Side-chain swaps in a minibinder against a dioxygenase ferredoxin subunit

The binder covers two mostly hydrophobic helical stretches, one near each end of the target chain, and reaches onto neighbouring loops and strands. The target is the 3-phenylpropionate/trans-cinnamate dioxygenase ferredoxin subunit from Sphingobacteriaceae, and the binder has 89 residues. All structures and binding outcomes here are computed rather than measured, and may be mistaken.

Target sequence: MQKKTQTRLFHFLIFMHMKWHKIPSAALTSSAAIQLLRIDGKAFCLVNDHGEWYATSAKCPHAGANLGEGWCEQGQLVCPYHRHHFDLSIGKGAPGQYNAVRVYPLEWRDNELYIQLPQSLWQKCLSLLK

Starting binder sequence: MSRSEYIYIAREEILYGILEEAKEINGDGKHLQEEKLSPKIKAAVDFLRKLIEKYGVEKITDEFDNGINILDPLNDEVVDFYDKIYLNQ

Here is the predicted structure of the unmutated complex.
């Protein structure tokens, strides 16, 4: 079916534009529940929720708040403005929000943590459209 | 798949198509040689310029790079364009 074929093509395209980056070791020893980090020009939130690590996009899709200034509640990232909640595992907004944040894959490699971040295709296209 | 995943697919396929054809035509990536674009990619470029005019660069950038609000009409326009042009109806 065309929709299933498009899903497979989509995963191919996404994989080709993703890169793995090492998270600085200093971030792994921090006691902060949420850290706003920037790697290769891309900002994201690194979250430790009771010993489990997650990574999300940095900006709340509702009003653009810095999610690094929020907090965690039982597997949820909470935006400091209007208290939107986002599931840390999949990024889905709580019922009634109709939004989502991006969740980035994390991988352990020999006691180092790596994050998979996309290149922004929009920024590249935008530079061509000028 | 979910609505947000489909929005993301539609968006990224439009963008990737433009970048790949521009690279094929102009390897330095500084300029878009619009007269050499295929009809599909030319339509995609036109679509994005109209989207920029309607919503502004900052609004589009936030939605494209920082998360997805599935109720934002911007995303409906992206999906409608994708369905008509890329799925070839």

Each variant is built on, and compared with, the best design so far. Swaps always refer to binder residues.

Y16W, in helix 1, performs about as well as the starting design in silico and is not kept. The tyrosine lies against target L13 and H17, whereas the larger indole meets H17 and L121. Binder E13 also loses target L9, so contacts appear to be traded without net benefit.

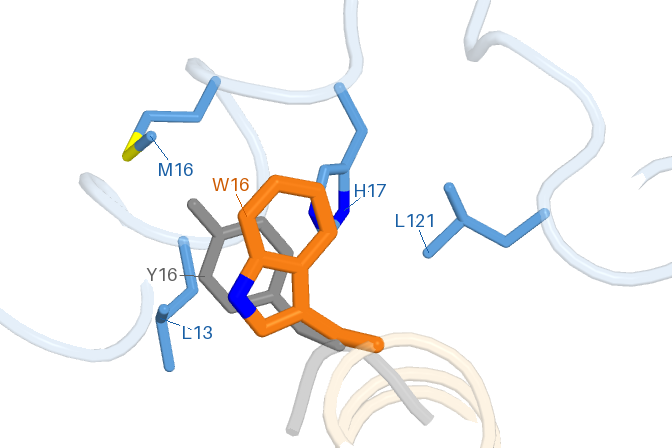
Y16W beside target L13, H17 and L121, with the old side chain gray, the new one orange and target residues blue. These views use one predicted model apiece and draw its polar contacts as dashes; a bond that most other predictions lack is treated as absent in the text.

E13F, also in helix 1, outperforms the starting design in silico and becomes the best design so far. The glutamate rests on target L9 and L13, while phenylalanine keeps both and adds Q6 and F10. An aromatic ring probably suits this oily patch better than a carboxylate, which is costly to shield from water.

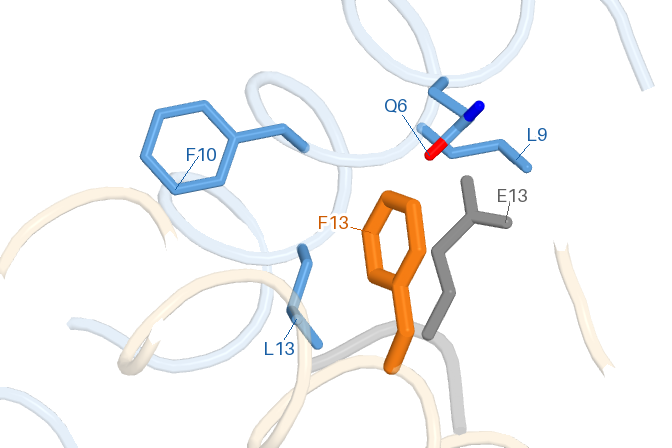
E13F with target Q6, L9, F10 and L13.

L15Y+N69W underperforms in silico and is dropped. In helix 1, tyrosine meets the same target residues as leucine: L121, W122 and C125. In the loop after helix 3, tryptophan retains target A63 and G64 and adds a hydrogen bond to the H62 backbone. Either bulky ring might fit poorly, but the contacts show no clear cause.

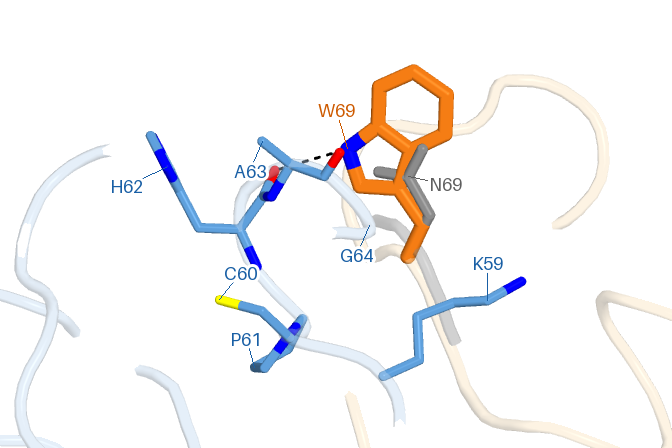
N69W alongside the target loop from K59 to G64.

N69D makes little difference in silico and is not adopted. Aspartate stays against target A63 but leaves G64, while binder E12 gains target I14. This loop position seems to tolerate a negative charge of similar size to asparagine.

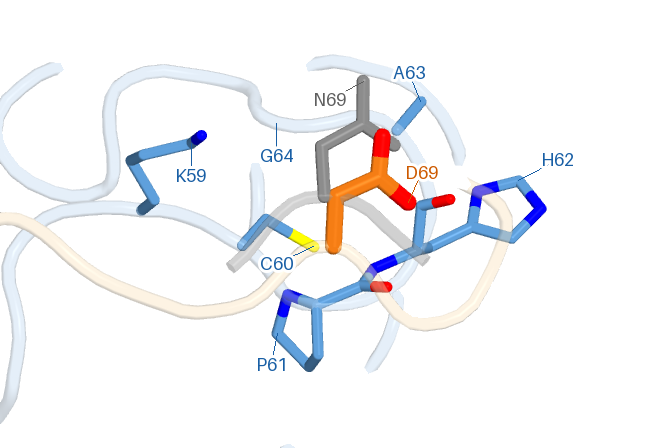
N69D near target H62, A63 and G64.

With L19D, the design underperforms in silico, and leucine stays. This helix 1 leucine covers target L121, K124 and C125. Aspartate forms a salt bridge with K124 but gives up C125; elsewhere, binder A22 gains target L128 and binder F13 loses target F10. The new ion pair apparently cannot repay the loss of nonpolar packing.

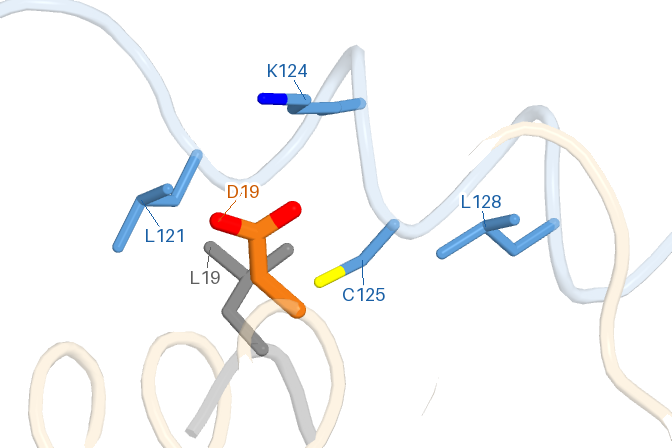
L19D among target L121, K124, C125 and L128.

Y8K+I18E, both in helix 1, underperforms in silico by a wide margin and is discarded. Beforehand, Y8 lies against target F10 and R102 and hydrogen-bonds to the arginine, while I18 touches target C125. The variant cannot be placed reliably on the target, so its contacts are unknown. Lysine near an arginine and glutamate at a nonpolar contact are both plausible liabilities.

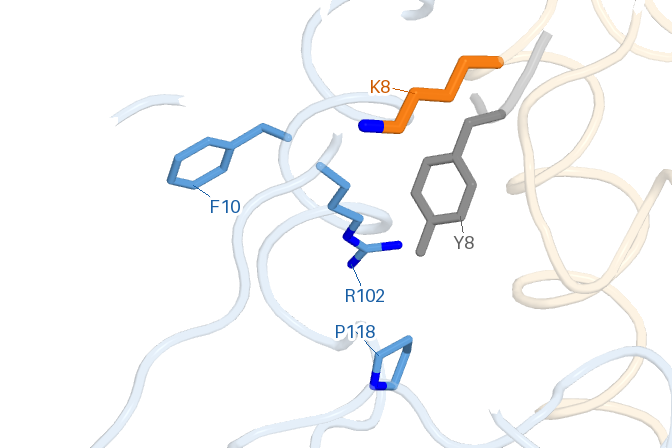
Y8K with target F10, R102 and P118.

H31G+N66L underperforms in silico and is set aside. Loop position 31 only grazes target L128 with either residue. N66, in the loop after helix 3, contacts target A43 and shares a backbone hydrogen bond with target K59, whereas leucine merely brushes A43 and A58. Looser loop contact may matter, though added flexibility from the glycine could too.

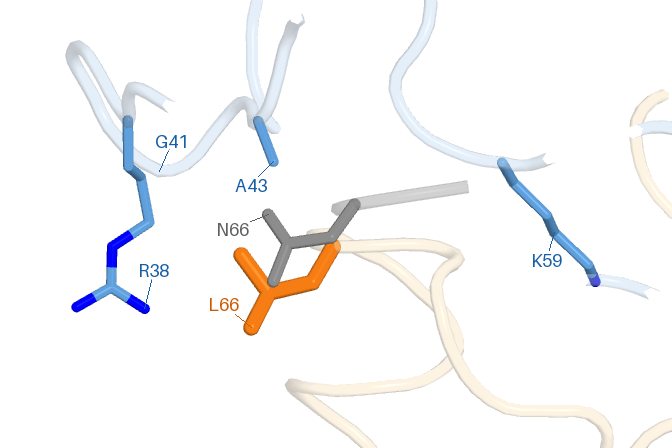
N66L near target R38, G41, A43 and K59.

The helix 3 swap D62Q underperforms in silico and is not retained. Aspartate forms a salt bridge with target K59, but neutral glutamine only skims C60 and G64. Binder E63 loses its own bridge to that lysine, and binder I68 and I70 gain backbone hydrogen bonds to target A100 and Y98. The charge seems to help hold this region in place.

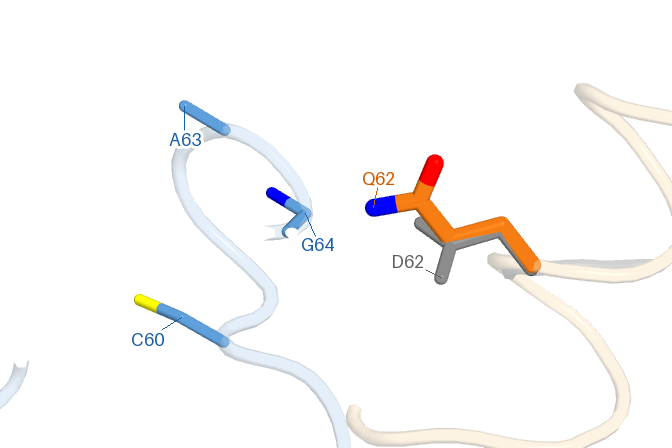
D62Q with target C60, A63 and G64, the old binder superimposed on the new pose.

L15I+R49V underperforms in silico, so neither swap is kept. Isoleucine preserves the contacts with target L121, W122 and C125. In helix 2, valine loses the arginine's hydrogen bond to the backbone of target L129, and neighbouring binder L48 leaves target W122. These losses could explain the result, as could placing β-branched residues in helices.

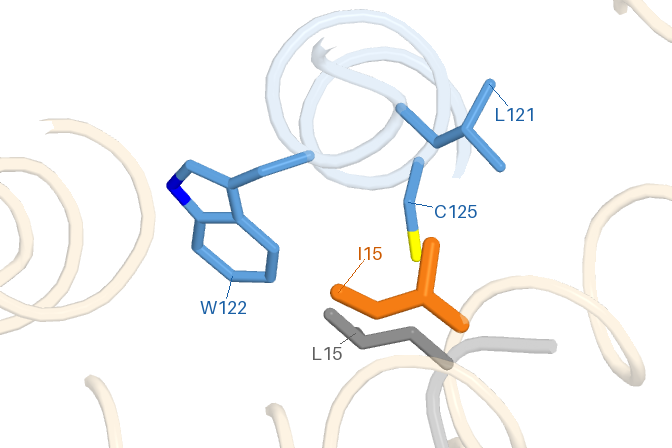
L15I against target L121, W122 and C125.

D62Y underperforms in silico, and aspartate remains. Tyrosine hydrogen-bonds to the backbone of target G64, but the binder settles differently, and the salt bridges from positions 62 and 63 to target K59 vanish. Binder D65 also loses its hydrogen bond to target S120. Together with D62Q, this suggests that position 62 needs its negative charge.

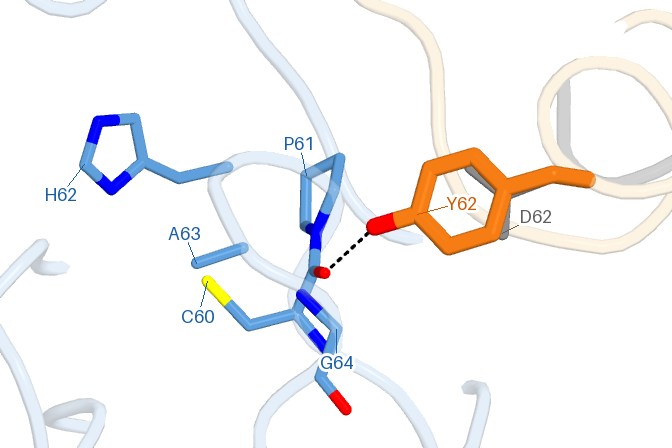
D62Y by target C60 to G64, with the old binder overlaid on the new pose.

L71K outperforms the best design so far in silico and is carried forward. The leucine, in the loop after helix 3, sits against target H62 and A63. Lysine leaves A63 but keeps H62 and adds a hydrogen bond to it. A long chain with a polar tip may suit this histidine better than a purely nonpolar one.

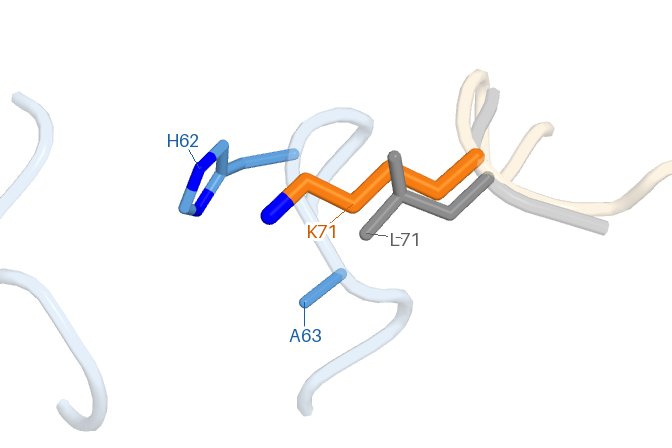
L71K next to target H62 and A63.

F13K+F64W underperforms in silico and is abandoned. In the current model F13 contacts target Q6 and F10, whereas lysine scarcely reaches L9, and binder Y16 loses target L13. Position 64, in helix 3, meets target W122 with either ring. The loss at position 13 is the likelier cause, given E13F, although the swaps are not tested separately.

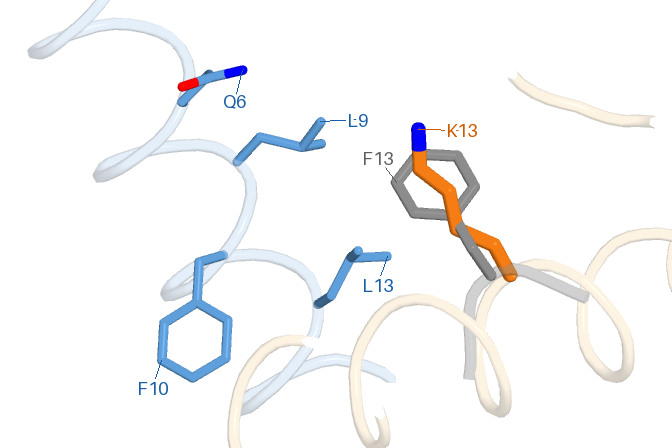
F13K with target Q6, L9, F10 and L13.

A44G+I70E outperforms in silico and becomes the best design so far. Position 44, in helix 2, has no lasting target contact either way. In the loop, glutamate keeps isoleucine's packing and backbone hydrogen bond with target P61. Elsewhere, binder Y8 gains target F10, binder D65 gains a backbone hydrogen bond to target K42, and binder K71 trades its hydrogen bond to target H62 for contact with A63. The benefit may be indirect and cannot be assigned to either swap.

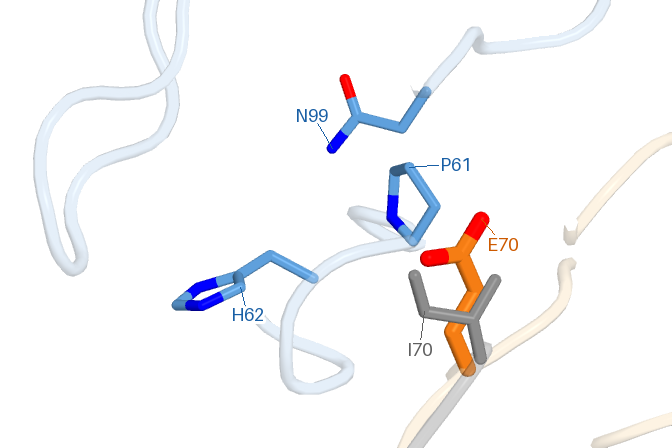
I70E near target P61, H62 and N99.

I60V+G67K underperforms heavily in silico and is dropped. The smaller valine, in helix 3, still touches target W122. Loop residue G67 makes a backbone hydrogen bond to target K59, which its replacement hardly contacts. The binder is displaced, with Y8 losing its hydrogen bond to target R102 and F13 leaving target Q6 and F10. Lost glycine flexibility, repulsion between lysines or thinner packing around W122 could each contribute.

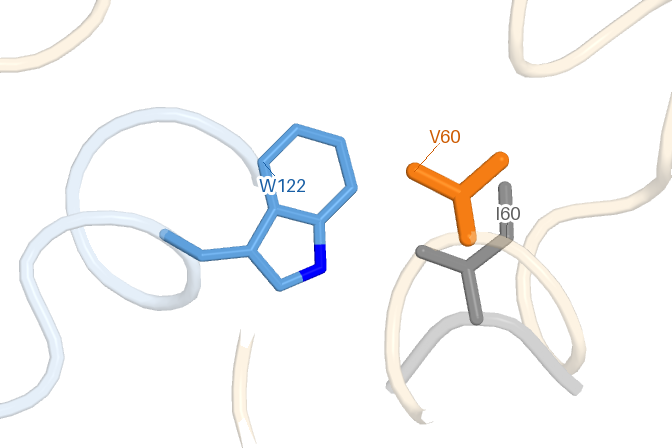
I60V beside target W122.

K59H+D83E outperforms the best design so far in silico, and both swaps are kept. Binder positions 59, in helix 3, and 83, in helix 4, make no persistent target contact before or after. The interface contacts therefore do not explain the gain.

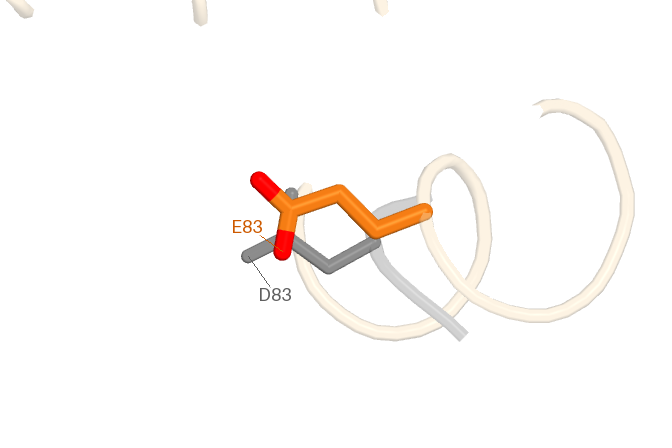
D83E, with no target residue near enough to draw.

L48F, in helix 2, comes out about level in silico and is not carried forward. Leucine contacts target W122 and L129, while phenylalanine keeps only W122. Binder V45 and R49 pick up L129 instead, which may offset the loss.

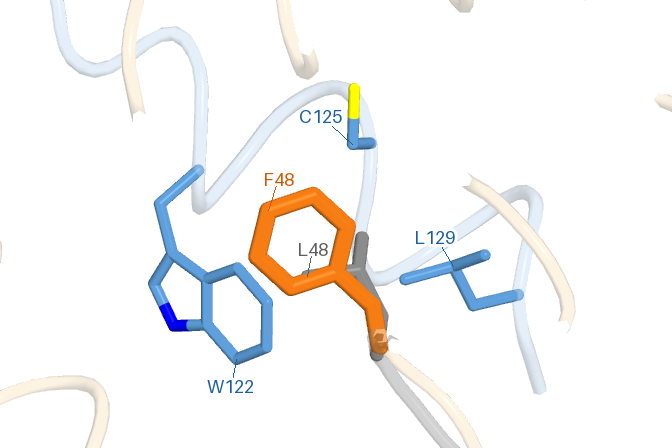
L48F with target W122, C125 and L129.

E5R+L32G substantially underperforms in silico and is discarded. E5, in helix 1, grazes target F10, and loop residue L32 grazes target L128 and L129; neither replacement holds a contact. The binder moves, and its E12 and E63 lose target L121 and K59, respectively. Such slight original contacts explain little, but charge reversal or a more flexible loop might unsettle the binder.

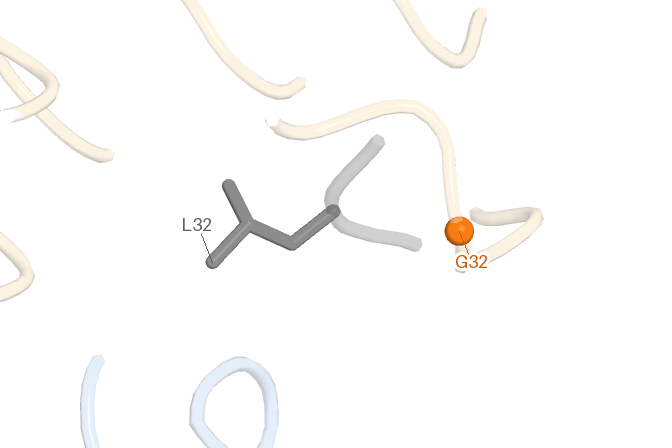
L32G, with the old binder superimposed on the new pose and no target residue close enough to show.

Y8F+E63D underperforms markedly in silico, and neither swap is retained. Lacking the hydroxyl, phenylalanine loses target R102 and lies against F10 and I14. In helix 3, the shorter aspartate loses glutamate's salt bridge to target K59. Binder N66 and N69 also lose hydrogen bonds to the backbones of target A43 and A63. Both swaps are chemically conservative, yet each removes a polar link that may help position the binder.

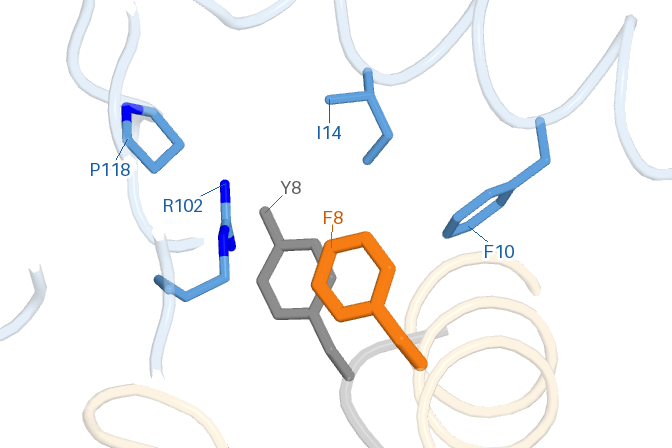
Y8F with target F10, I14, R102 and P118.

The overall best design carries E13F+A44G+K59H+I70E+L71K+D83E. It far outperforms the starting design in silico, and its interface is predicted with confidence.

Final binder sequence: MSRSEYIYIAREFILYGILEEAKEINGDGKHLQEEKLSPKIKAGVDFLRKLIEKYGVEHITDEFDNGINEKDPLNDEVVDFYEKIYLNQ

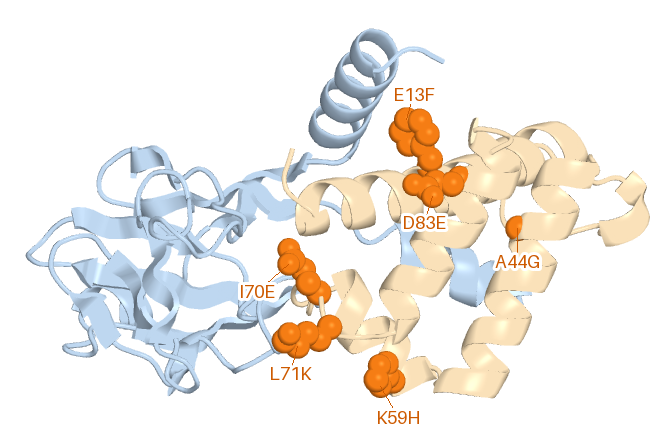
The final complex, with the target pale blue, the binder pale orange and side chains that differ from the start as orange spheres.

The predictions favor a binder that covers both helical patches with nonpolar side chains. Around target L9, F10 and L13, this means an aromatic residue at binder position 13, supported by I9 and Y16. The patch containing target L121, W122, C125 and L129 is covered by binder L15, I18, L19, L48, I52, I60 and F64. Larger rings at positions 16 and 48 bring no predicted gain, and aspartate at 19 is disfavored despite its salt bridge.

Around these patches, the models favor specific polar partners: binder Y8 for target R102, acidic D62 and E63 for target K59, and lysine at position 71 beside target H62. Binder D65 also engages target K42, S120 and Q123, though it is never varied. Neutralizing position 62 is best avoided. Caution also applies to replacing Y8, L15, N66 or G67, or shortening E63, although that evidence comes only from paired swaps.